Student: An aspartate sits between a tyrosine and an isoleucine on a strand of the RQC P-site tRNA stabilizing factor, facing a nanobody binder.

The target's sequence is: MRLDKYLKVSRIIKRRPVAKEVADKGRIKVNGVLAKSSTDLKINDQVEIRFGNKILTVRVLEMKDSTKKEDATKMYDIIKETRVESNEEA

The nanobody starts as: QVQLQESGGGLVQAGDSLRLSCTTSGSTFSDYNMGWFRQAPGEEREFGASIRGGGRTNYADSVKGRFTISRDNAKNTVYLQMNSLKAEDTAVYYCAAYGGDYGHDFLIKVYWGQGTQVTVSS

Modelled complex:
């Protein structure tokens, strides 16, 4: 499943155009490697998302093409959330 | 808004058990995934265990078989039963709630408690 679709379907990011923009601006790493919105994900991949002054890291648990909230909550776990310095790119 | 309060931390000996509790307020508890994270001195906060509203659980490899996460939706409380504690389990333990709402940046919002200290002496 594409990275941007996964982030939308899992409800990690509310809107797919936002997920695409964040990825294509170089703010997402998959398994430590810079990713694009078109990057294909695998089960157990670690997705690191830099958004503003924080970095959220999730693990991919499932990938379902579903609109149900119940299904979305099963697709990931939060591994960590960290803060970055305010003088870094937001 | 969700507010989280951890309790049950303390000083114990290796091999002992402890039960942590985290009570939530301000939102519908059953809508949230709940998690326990820990932060040892000089380290980053890291995942320990998680539980969905429906009860499905996940664990970090370092705690599998020793720790059990559970929830009581009627009491708005998530628990962490920690058995066979080791010195390396010494950390501040944080409760988290997520998957229920978004921040202004359209990213999922993660709520954190203040933390409870667990110290395991050898």
């Amino acid at each position: 499943m594409r990275l941007d679709k996964y982030l939308k379907v899992s409800r990690i990011i509310k809107r797919r155009p936002v997920a695409k923009e964040v990825a294509d601006k170089g703010r997402i790493k998959v398994n430590g490697v810079l990713a694009k919105s078109s990057t294909d994900l695998k089960i157990n991949d670690q997705v690191e998302i830099r958004f503003g002054n924080k970095i959220l890291t999730v693990r991919v648990l499932e990938m379902k093409d579903s609109t149900k909230k119940e299904d979305a909550t099963k697709m990931y776990d939060i591994i960590k959330e960290t803060r970055v310095e305010s003088n870094e790119e937001a | 808004q969700v507010q989280l309060q951890e309790s049950g931390g303390g000083l114990v000996q290796a091999g002992d058990s402890l039960r942590l509790s985290c009570t939530t307020s301000g939102s519908t508890f059953s809508d949230y995934n709940m998690g326990w994270f820990r932060q040892a001195p000089g380290e980053e906060r890291e995942f320990g265990a998680s539980i969905r509203g429906g009860g499905r659980t996940n664990y970090a490899d370092s705690v599998k078989g020793r720790f059990t996460i559970s929830r009581d939706n009627a009491k708005n409380t998530v628990y962490l039963q920690m058995n066979s504690l080791k010195a390396e389990d010494t950390a501040v333990y944080y409760c988290a709630a997520y998957g229920g709402d978004y921040g202004h940046d359209f990213l999922i919002k993660v709520y954190w408690g203040q933390g409870t200290q667990v110290t395991v002496s050898s």

What surrounds that aspartate?

Tutor: Numbering sequentially along each chain, it is target D77, met by binder S50, R52, N58 and Y98. Nearby, the binder's CDR3 loop pairs with the backbone of target I12 and K14 and covers a nonpolar patch around target F51, L56 and I78. Every structure and effect on binding here is computed, not measured.

Student: The first round mutates I to V at position 108, in CDR3. The isoleucine touches target I12, L56, Y76 and I78. What happens?

Tutor: Predicted binding is stronger, and this becomes the working design. V108 keeps its backbone hydrogen bond and side-chain contact with target I12 but gives up the rest, while binder G100 gains a backbone bond to target K69. Perhaps the smaller residue lets the loop settle more comfortably.

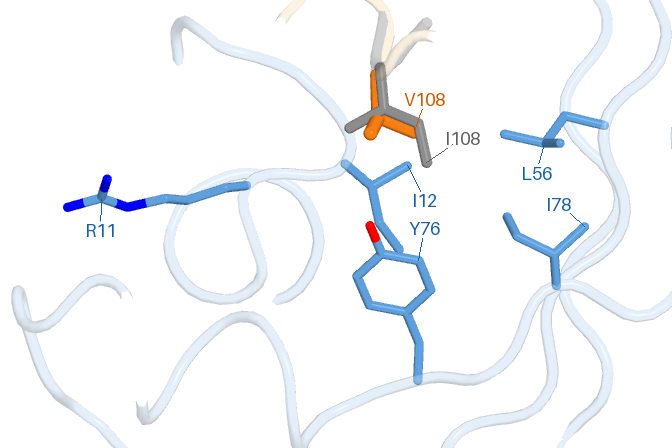
I to V at position 108, with the old side chain gray, the new one orange, and target I12, L56, Y76 and I78 blue. These views use one predicted model apiece and draw its polar contacts as dashes; the description keeps to bonds found in a majority of the models.

Student: Next door, binder L107 rests against target F51 and L56. What about L to G at position 107?

Tutor: That makes predicted binding much weaker. The glycine forms a backbone bond with target I12, but has no side chain to cover the patch, and binder D105 also leaves target F51. New polar contacts along the loop apparently cannot replace that packing.

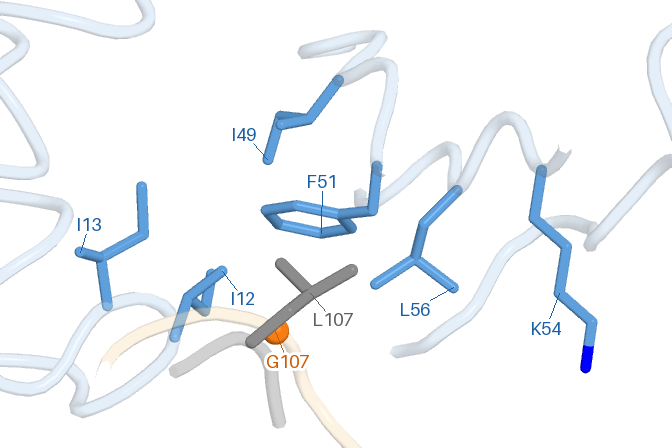
L to G at position 107, beside target I12, F51 and L56.

Student: Now come F to Y at position 106, V to L at position 108 and V to Y at position 110. On the target, the phenylalanine touches K14, R15 and V18, and the valines touch I12 and I78 respectively.

Tutor: Together they give weaker predicted binding. Y106 keeps the old contacts, L108 adds target F51 and Y76, and Y110 reaches target F51, L56 and E81. Binder L107 loses target L56, so the added bulk may crowd the loop, though no single mutation can be blamed.

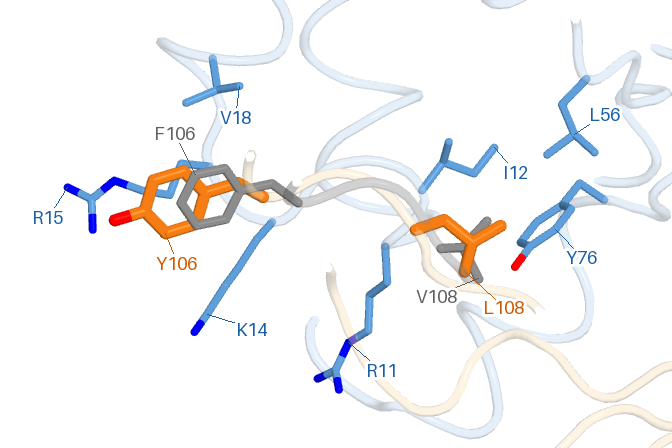
F to Y at position 106 and V to L at position 108, near target I12, K14, V18 and Y76.

Student: Binder Y98 lies against target Y76 and I78 and hydrogen-bonds to D77. How does Y to Q at position 98 fare?

Tutor: Predicted binding is far weaker. No reliable arrangement of the complex emerges, so there are no new contacts to explain why.

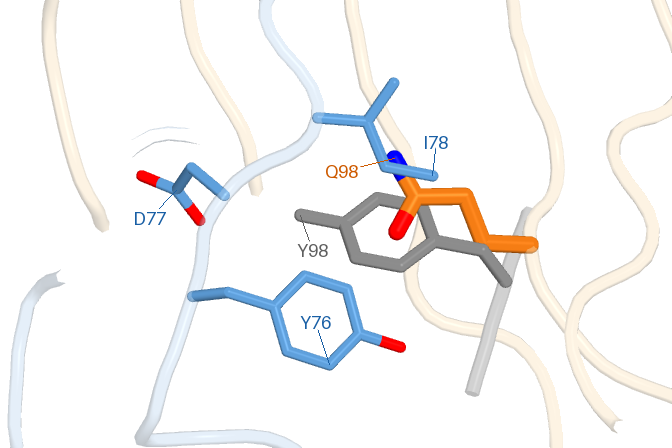
Y to Q at position 98, with target Y76, D77 and I78.

Student: In CDR1, D31 only grazes target K69 and T73. What does D to N at position 31 do?

Tutor: It leaves predicted binding about the same and is not kept. N31 just brushes target K69, so the charge at this peripheral position probably matters little.

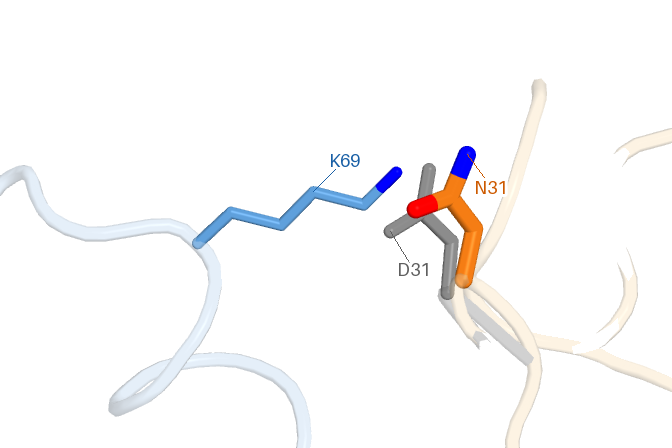
D to N at position 31, near target K69.

Student: Take Y to L at position 98, D to F at position 105 and V to G at position 108. Binder Y98 meets target Y76, D77 and I78, D105 touches target F51 and forms a salt bridge with target K54, and V108 sits on target I12.

Tutor: The combination is much weaker in predicted binding, and the nanobody cannot be placed with confidence. Disturbing several parts of CDR3 may undermine its fit, but the effects cannot be separated.

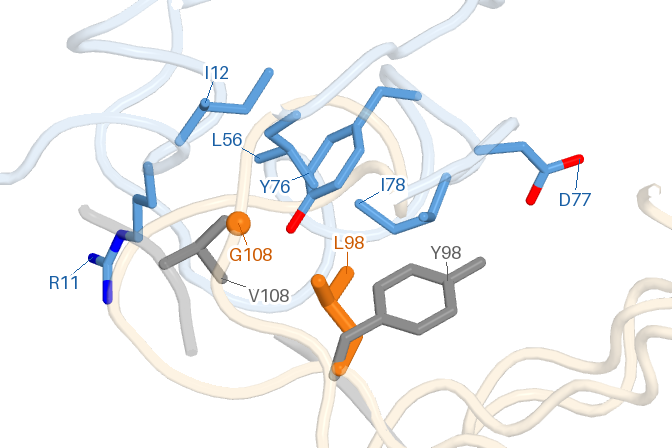
V to G at position 108 and Y to L at position 98, overlaid on the earlier design's pose near target I12, Y76, D77 and I78.

Student: What about L to T at position 107, where the leucine covers target F51 and L56?

Tutor: Predicted binding comes out weaker. T107 touches target I13 and F51 but misses L56. Threonine is shorter and partly polar, so it likely covers this greasy surface less well.

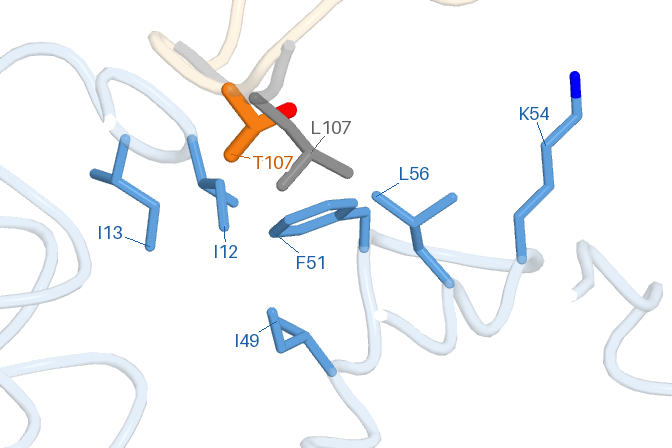
L to T at position 107, among target I13, F51 and L56.

Student: Binder F106 leans on target K14, R15 and V18, with a backbone bond to K14. What follows from F to G at position 106?

Tutor: Stronger predicted binding, so G106 joins V108 in the working design. The backbone bond survives, while the ring's contacts vanish and binder Y102 loses its hydrogen bond to target R11. The ring seems dispensable, and glycine's flexibility may ease the backbone pairing, though the contacts alone do not explain the gain.

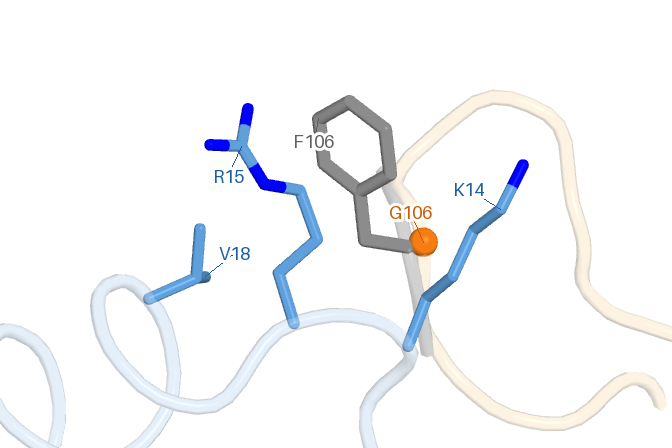
F to G at position 106, beside target K14, R15 and V18.

Student: This round combines Y to F at position 98, G to S at position 99 and V to T at position 108. The tyrosine meets target Y76, D77 and I78, the glycine skims target K69, T73 and Y76, and the valine touches target I12.

Tutor: Here predicted binding is weaker. F98 lacks the hydroxyl that bonded to target D77, S99 makes little contact, and T108 adds a hydrogen bond to target Y76. Binder R56 loses its salt bridge to target E62, while binder D101 gains one to target K69. The losses may outweigh the gains, but the responsible mutation is unclear.

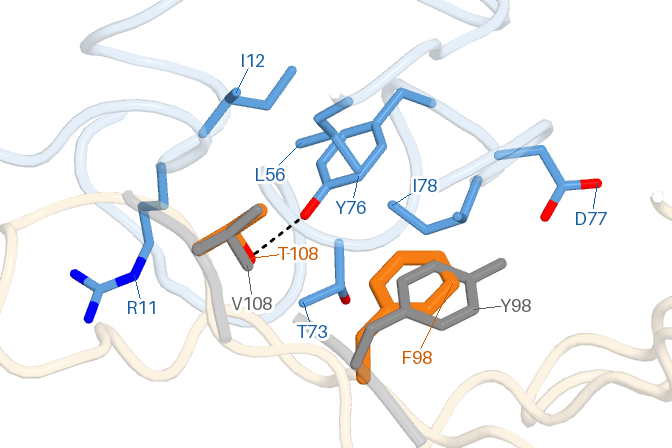
V to T at position 108 and Y to F at position 98, with target I12, Y76, D77 and I78.

Student: Binder R52 forms a salt bridge with target D77 and bonds to the backbone of target T73 and Y76. Binder G100 and G106 make backbone bonds to target K69 and K14 respectively. What of R to L at position 52, G to F at position 100 and G to L at position 106?

Tutor: They leave predicted binding far weaker. L52 hardly reaches the target, F100 lies against target R11, K69 and T73, and L106 trades its backbone bond for contact with target F51. Binder Y98 also loses its bond to target D77. Stripping partners from that charged group is one plausible cause.

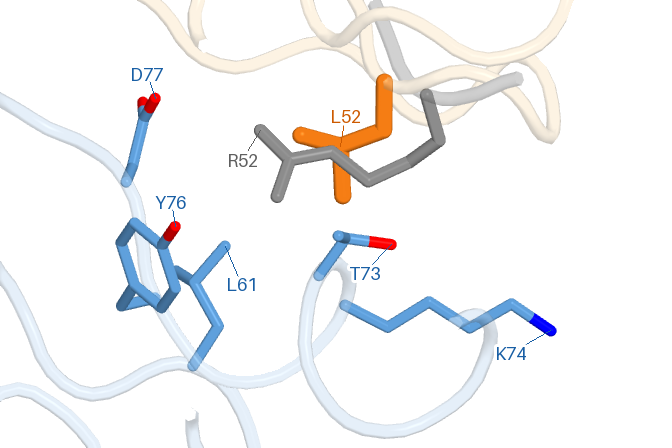
R to L at position 52, near target T73, Y76 and D77.

Student: And V to T at position 108 alone, where the valine rests on target I12?

Tutor: Predicted binding is essentially unchanged, and valine stays. Threonine has a similar branched shape, keeps the contacts with target I12 and bonds to target Y76, perhaps offsetting the cost of burying a hydroxyl. This suggests that the earlier loss with T108 involved its companion mutations.

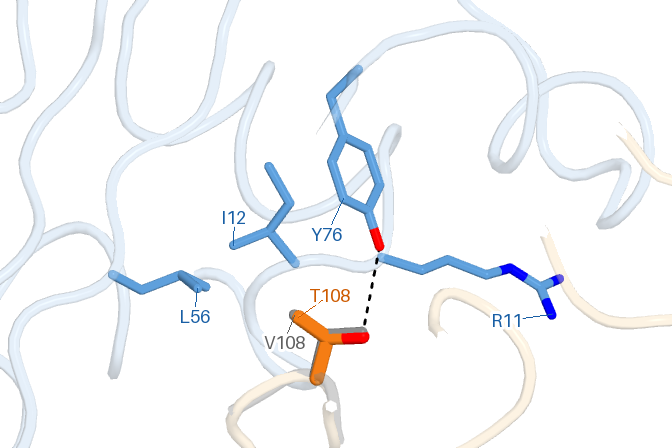
V to T at position 108, beside target I12 and Y76.

Student: At that same contact with target I12, what does V to G at position 108 give?

Tutor: Much weaker predicted binding. The backbone bond remains, but the packing against target I12 goes, and binder L107 slips off target L56. A small side chain here probably also braces its neighbor.

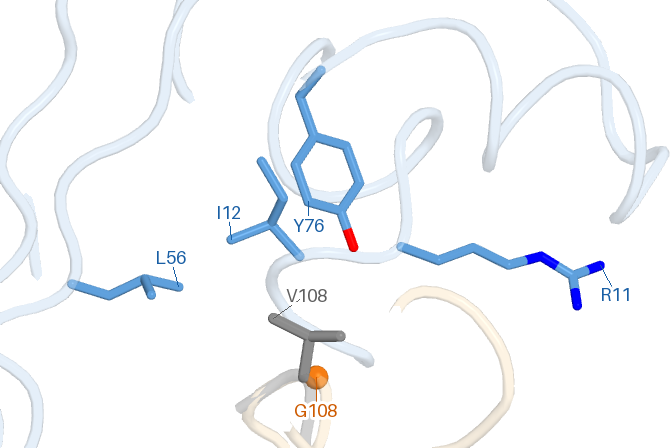
V to G at position 108, near target I12 and L56.

Student: Consider S to P at position 50, Y to F at position 102 and L to K at position 107. The serine bonds to target D77, the tyrosine touches target R11, I13 and K14, and the leucine covers target F51 and L56.

Tutor: Binding is predicted to be far weaker. P50 touches target D77 without a hydrogen bond, F102 keeps the old contacts, and K107 retains only target F51. Likely contributors are the missing hydrogen-bond donor and a charge placed on the nonpolar patch.

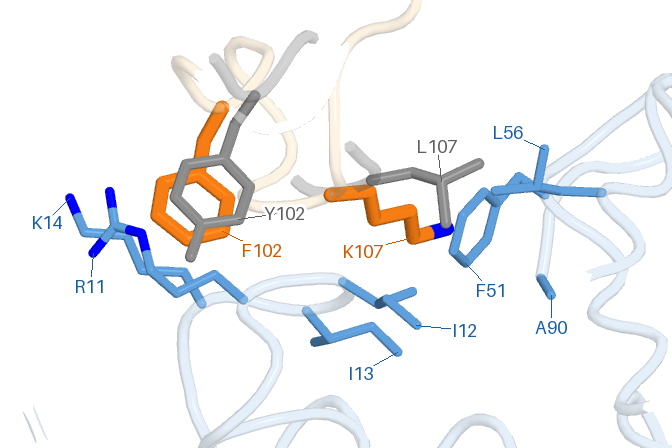
Y to F at position 102 and L to K at position 107, with target R11, K14, F51 and L56.

Student: How about Y to S at position 98, given the tyrosine's contacts with target Y76, D77 and I78?

Tutor: Predicted binding holds roughly level, and the working design keeps tyrosine. S98 merely grazes target I78, so neither the ring nor its hydrogen bond appears essential. Their loss alone therefore cannot explain the glutamine result.

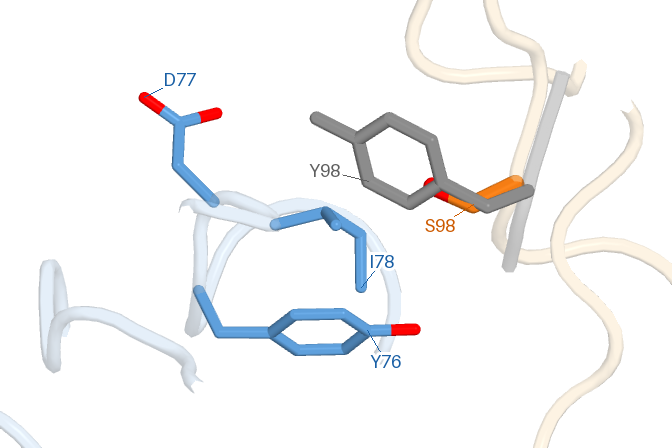
Y to S at position 98, facing target Y76, D77 and I78.

Student: Another round brings G to D at position 54, N to S at position 58 and Y to V at position 98. The glycine has no lasting contact, the asparagine bonds to target D77, and the tyrosine meets target Y76, D77 and I78.

Tutor: Predicted binding is stronger, and all three enter the working design. D54 lies against the oppositely charged target K74, S58 keeps the bond to target D77, and V98 touches target Y76 and I78. Binder N33 gains bonds to target D77 and the Y76 backbone, which binder R52 releases. Smaller side chains may let this polar network rearrange, but the credit belongs to the set.

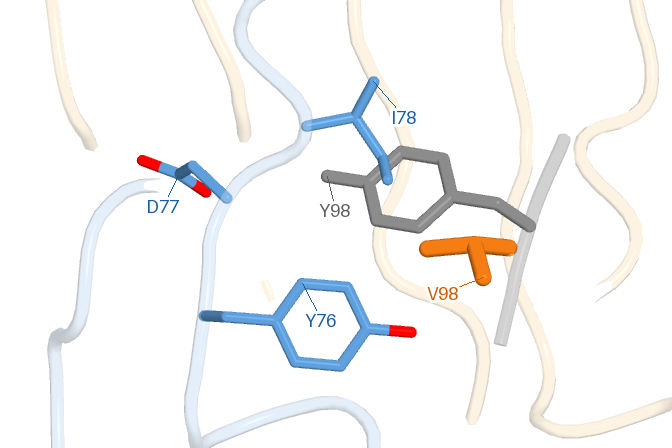
Y to V at position 98, facing target Y76, D77 and I78.

Student: What about N to P at position 33, S to D at position 50 and L to N at position 107? The asparagine bonds to target T73, Y76 and D77, the serine bonds to target D77, and the leucine now touches target I12, F51 and L56.

Tutor: Predicted binding becomes much weaker. P33 only rests on target T73, D50 puts a negative charge beside target D77, and N107 holds just target F51. Lost hydrogen bonds, repulsion and poorer packing could all contribute.

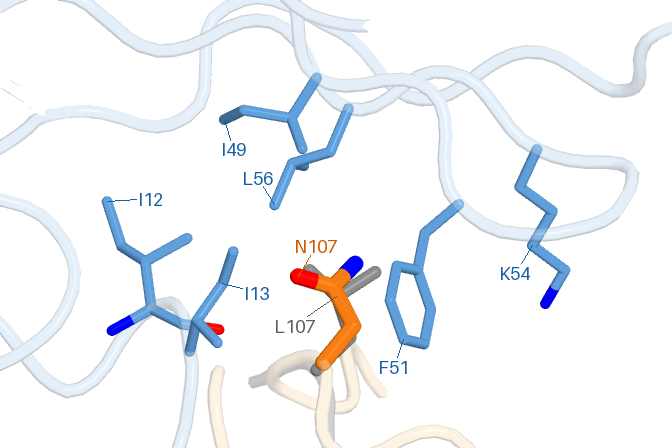
L to N at position 107, among target I12, F51 and L56.

Student: Suppose S to D at position 50 comes with G to K at position 99 and V to P at position 110. The serine bonds to target D77, the glycine skims target K69 and T73, and the valine touches target I78 and E81.

Tutor: This too gives far weaker predicted binding. K99 makes little contact and P110 keeps the valine's partners, but D50 again sits close to target D77, and binder N33 loses its bonds to target Y76 and D77. Repulsion is a reasonable suspect, although that mutation never appears alone.

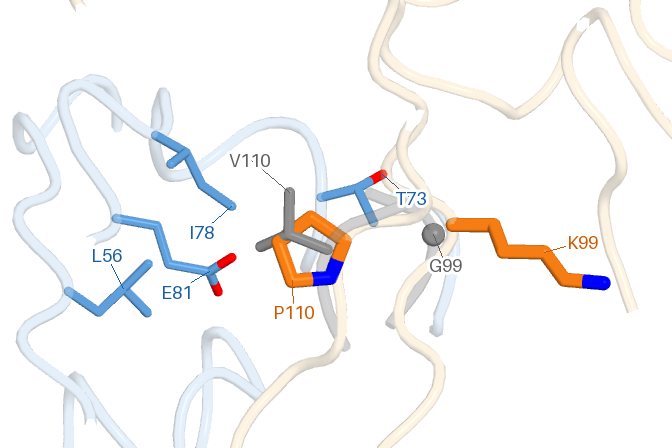
V to P at position 110 and G to K at position 99, near target T73, I78 and E81.

Student: In this working design, binder V108 still sits on target I12. What does V to G at position 108 do here?

Tutor: Once more, predicted binding is much weaker. Glycine keeps only the backbone bond, and binder L107 again loses target L56. The need for a side chain seems to persist despite the changes elsewhere.

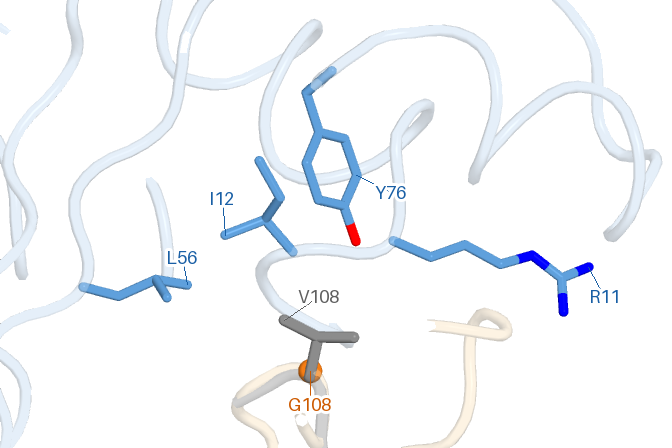
V to G at position 108, with target I12, L56 and Y76.

Student: Which design is best overall?

Tutor: The working design with D54, S58, V98, G106 and V108, whose predicted binding is far stronger than the starting nanobody's.

Its sequence is: QVQLQESGGGLVQAGDSLRLSCTTSGSTFSDYNMGWFRQAPGEEREFGASIRGDGRTSYADSVKGRFTISRDNAKNTVYLQMNSLKAEDTAVYYCAAVGGDYGHDGLVKVYWGQGTQVTVSS

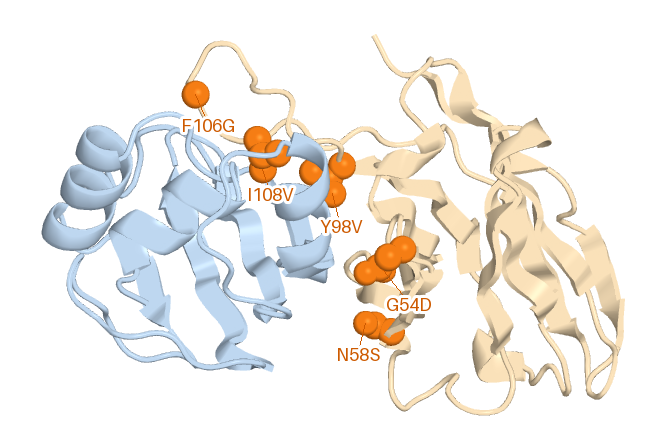
The whole final complex, with the target pale blue, the binder pale orange and the side chains that differ from the start as orange spheres.

Student: So what does this target want from a binder?

Tutor: Around target D77, the predictions favor hydrogen-bond donors and a positive charge, supplied by binder N33, S50, S58 and R52. In CDR3, they favor leucine at 107 over target F51 and L56, a small branched residue such as valine or threonine at 108 against target I12, and glycine over phenylalanine at 106, where the backbone pairs with target K14. Binder position 98 accepts tyrosine, serine or, alongside D54 and S58, valine.

They disfavor glycine at binder positions 107 and 108, polar replacements at 107, and glutamine at 98. On the less direct evidence of combined mutations, they also argue against placing an acid beside target D77, removing binder R52, or adding bulk at binder positions 108 and 110.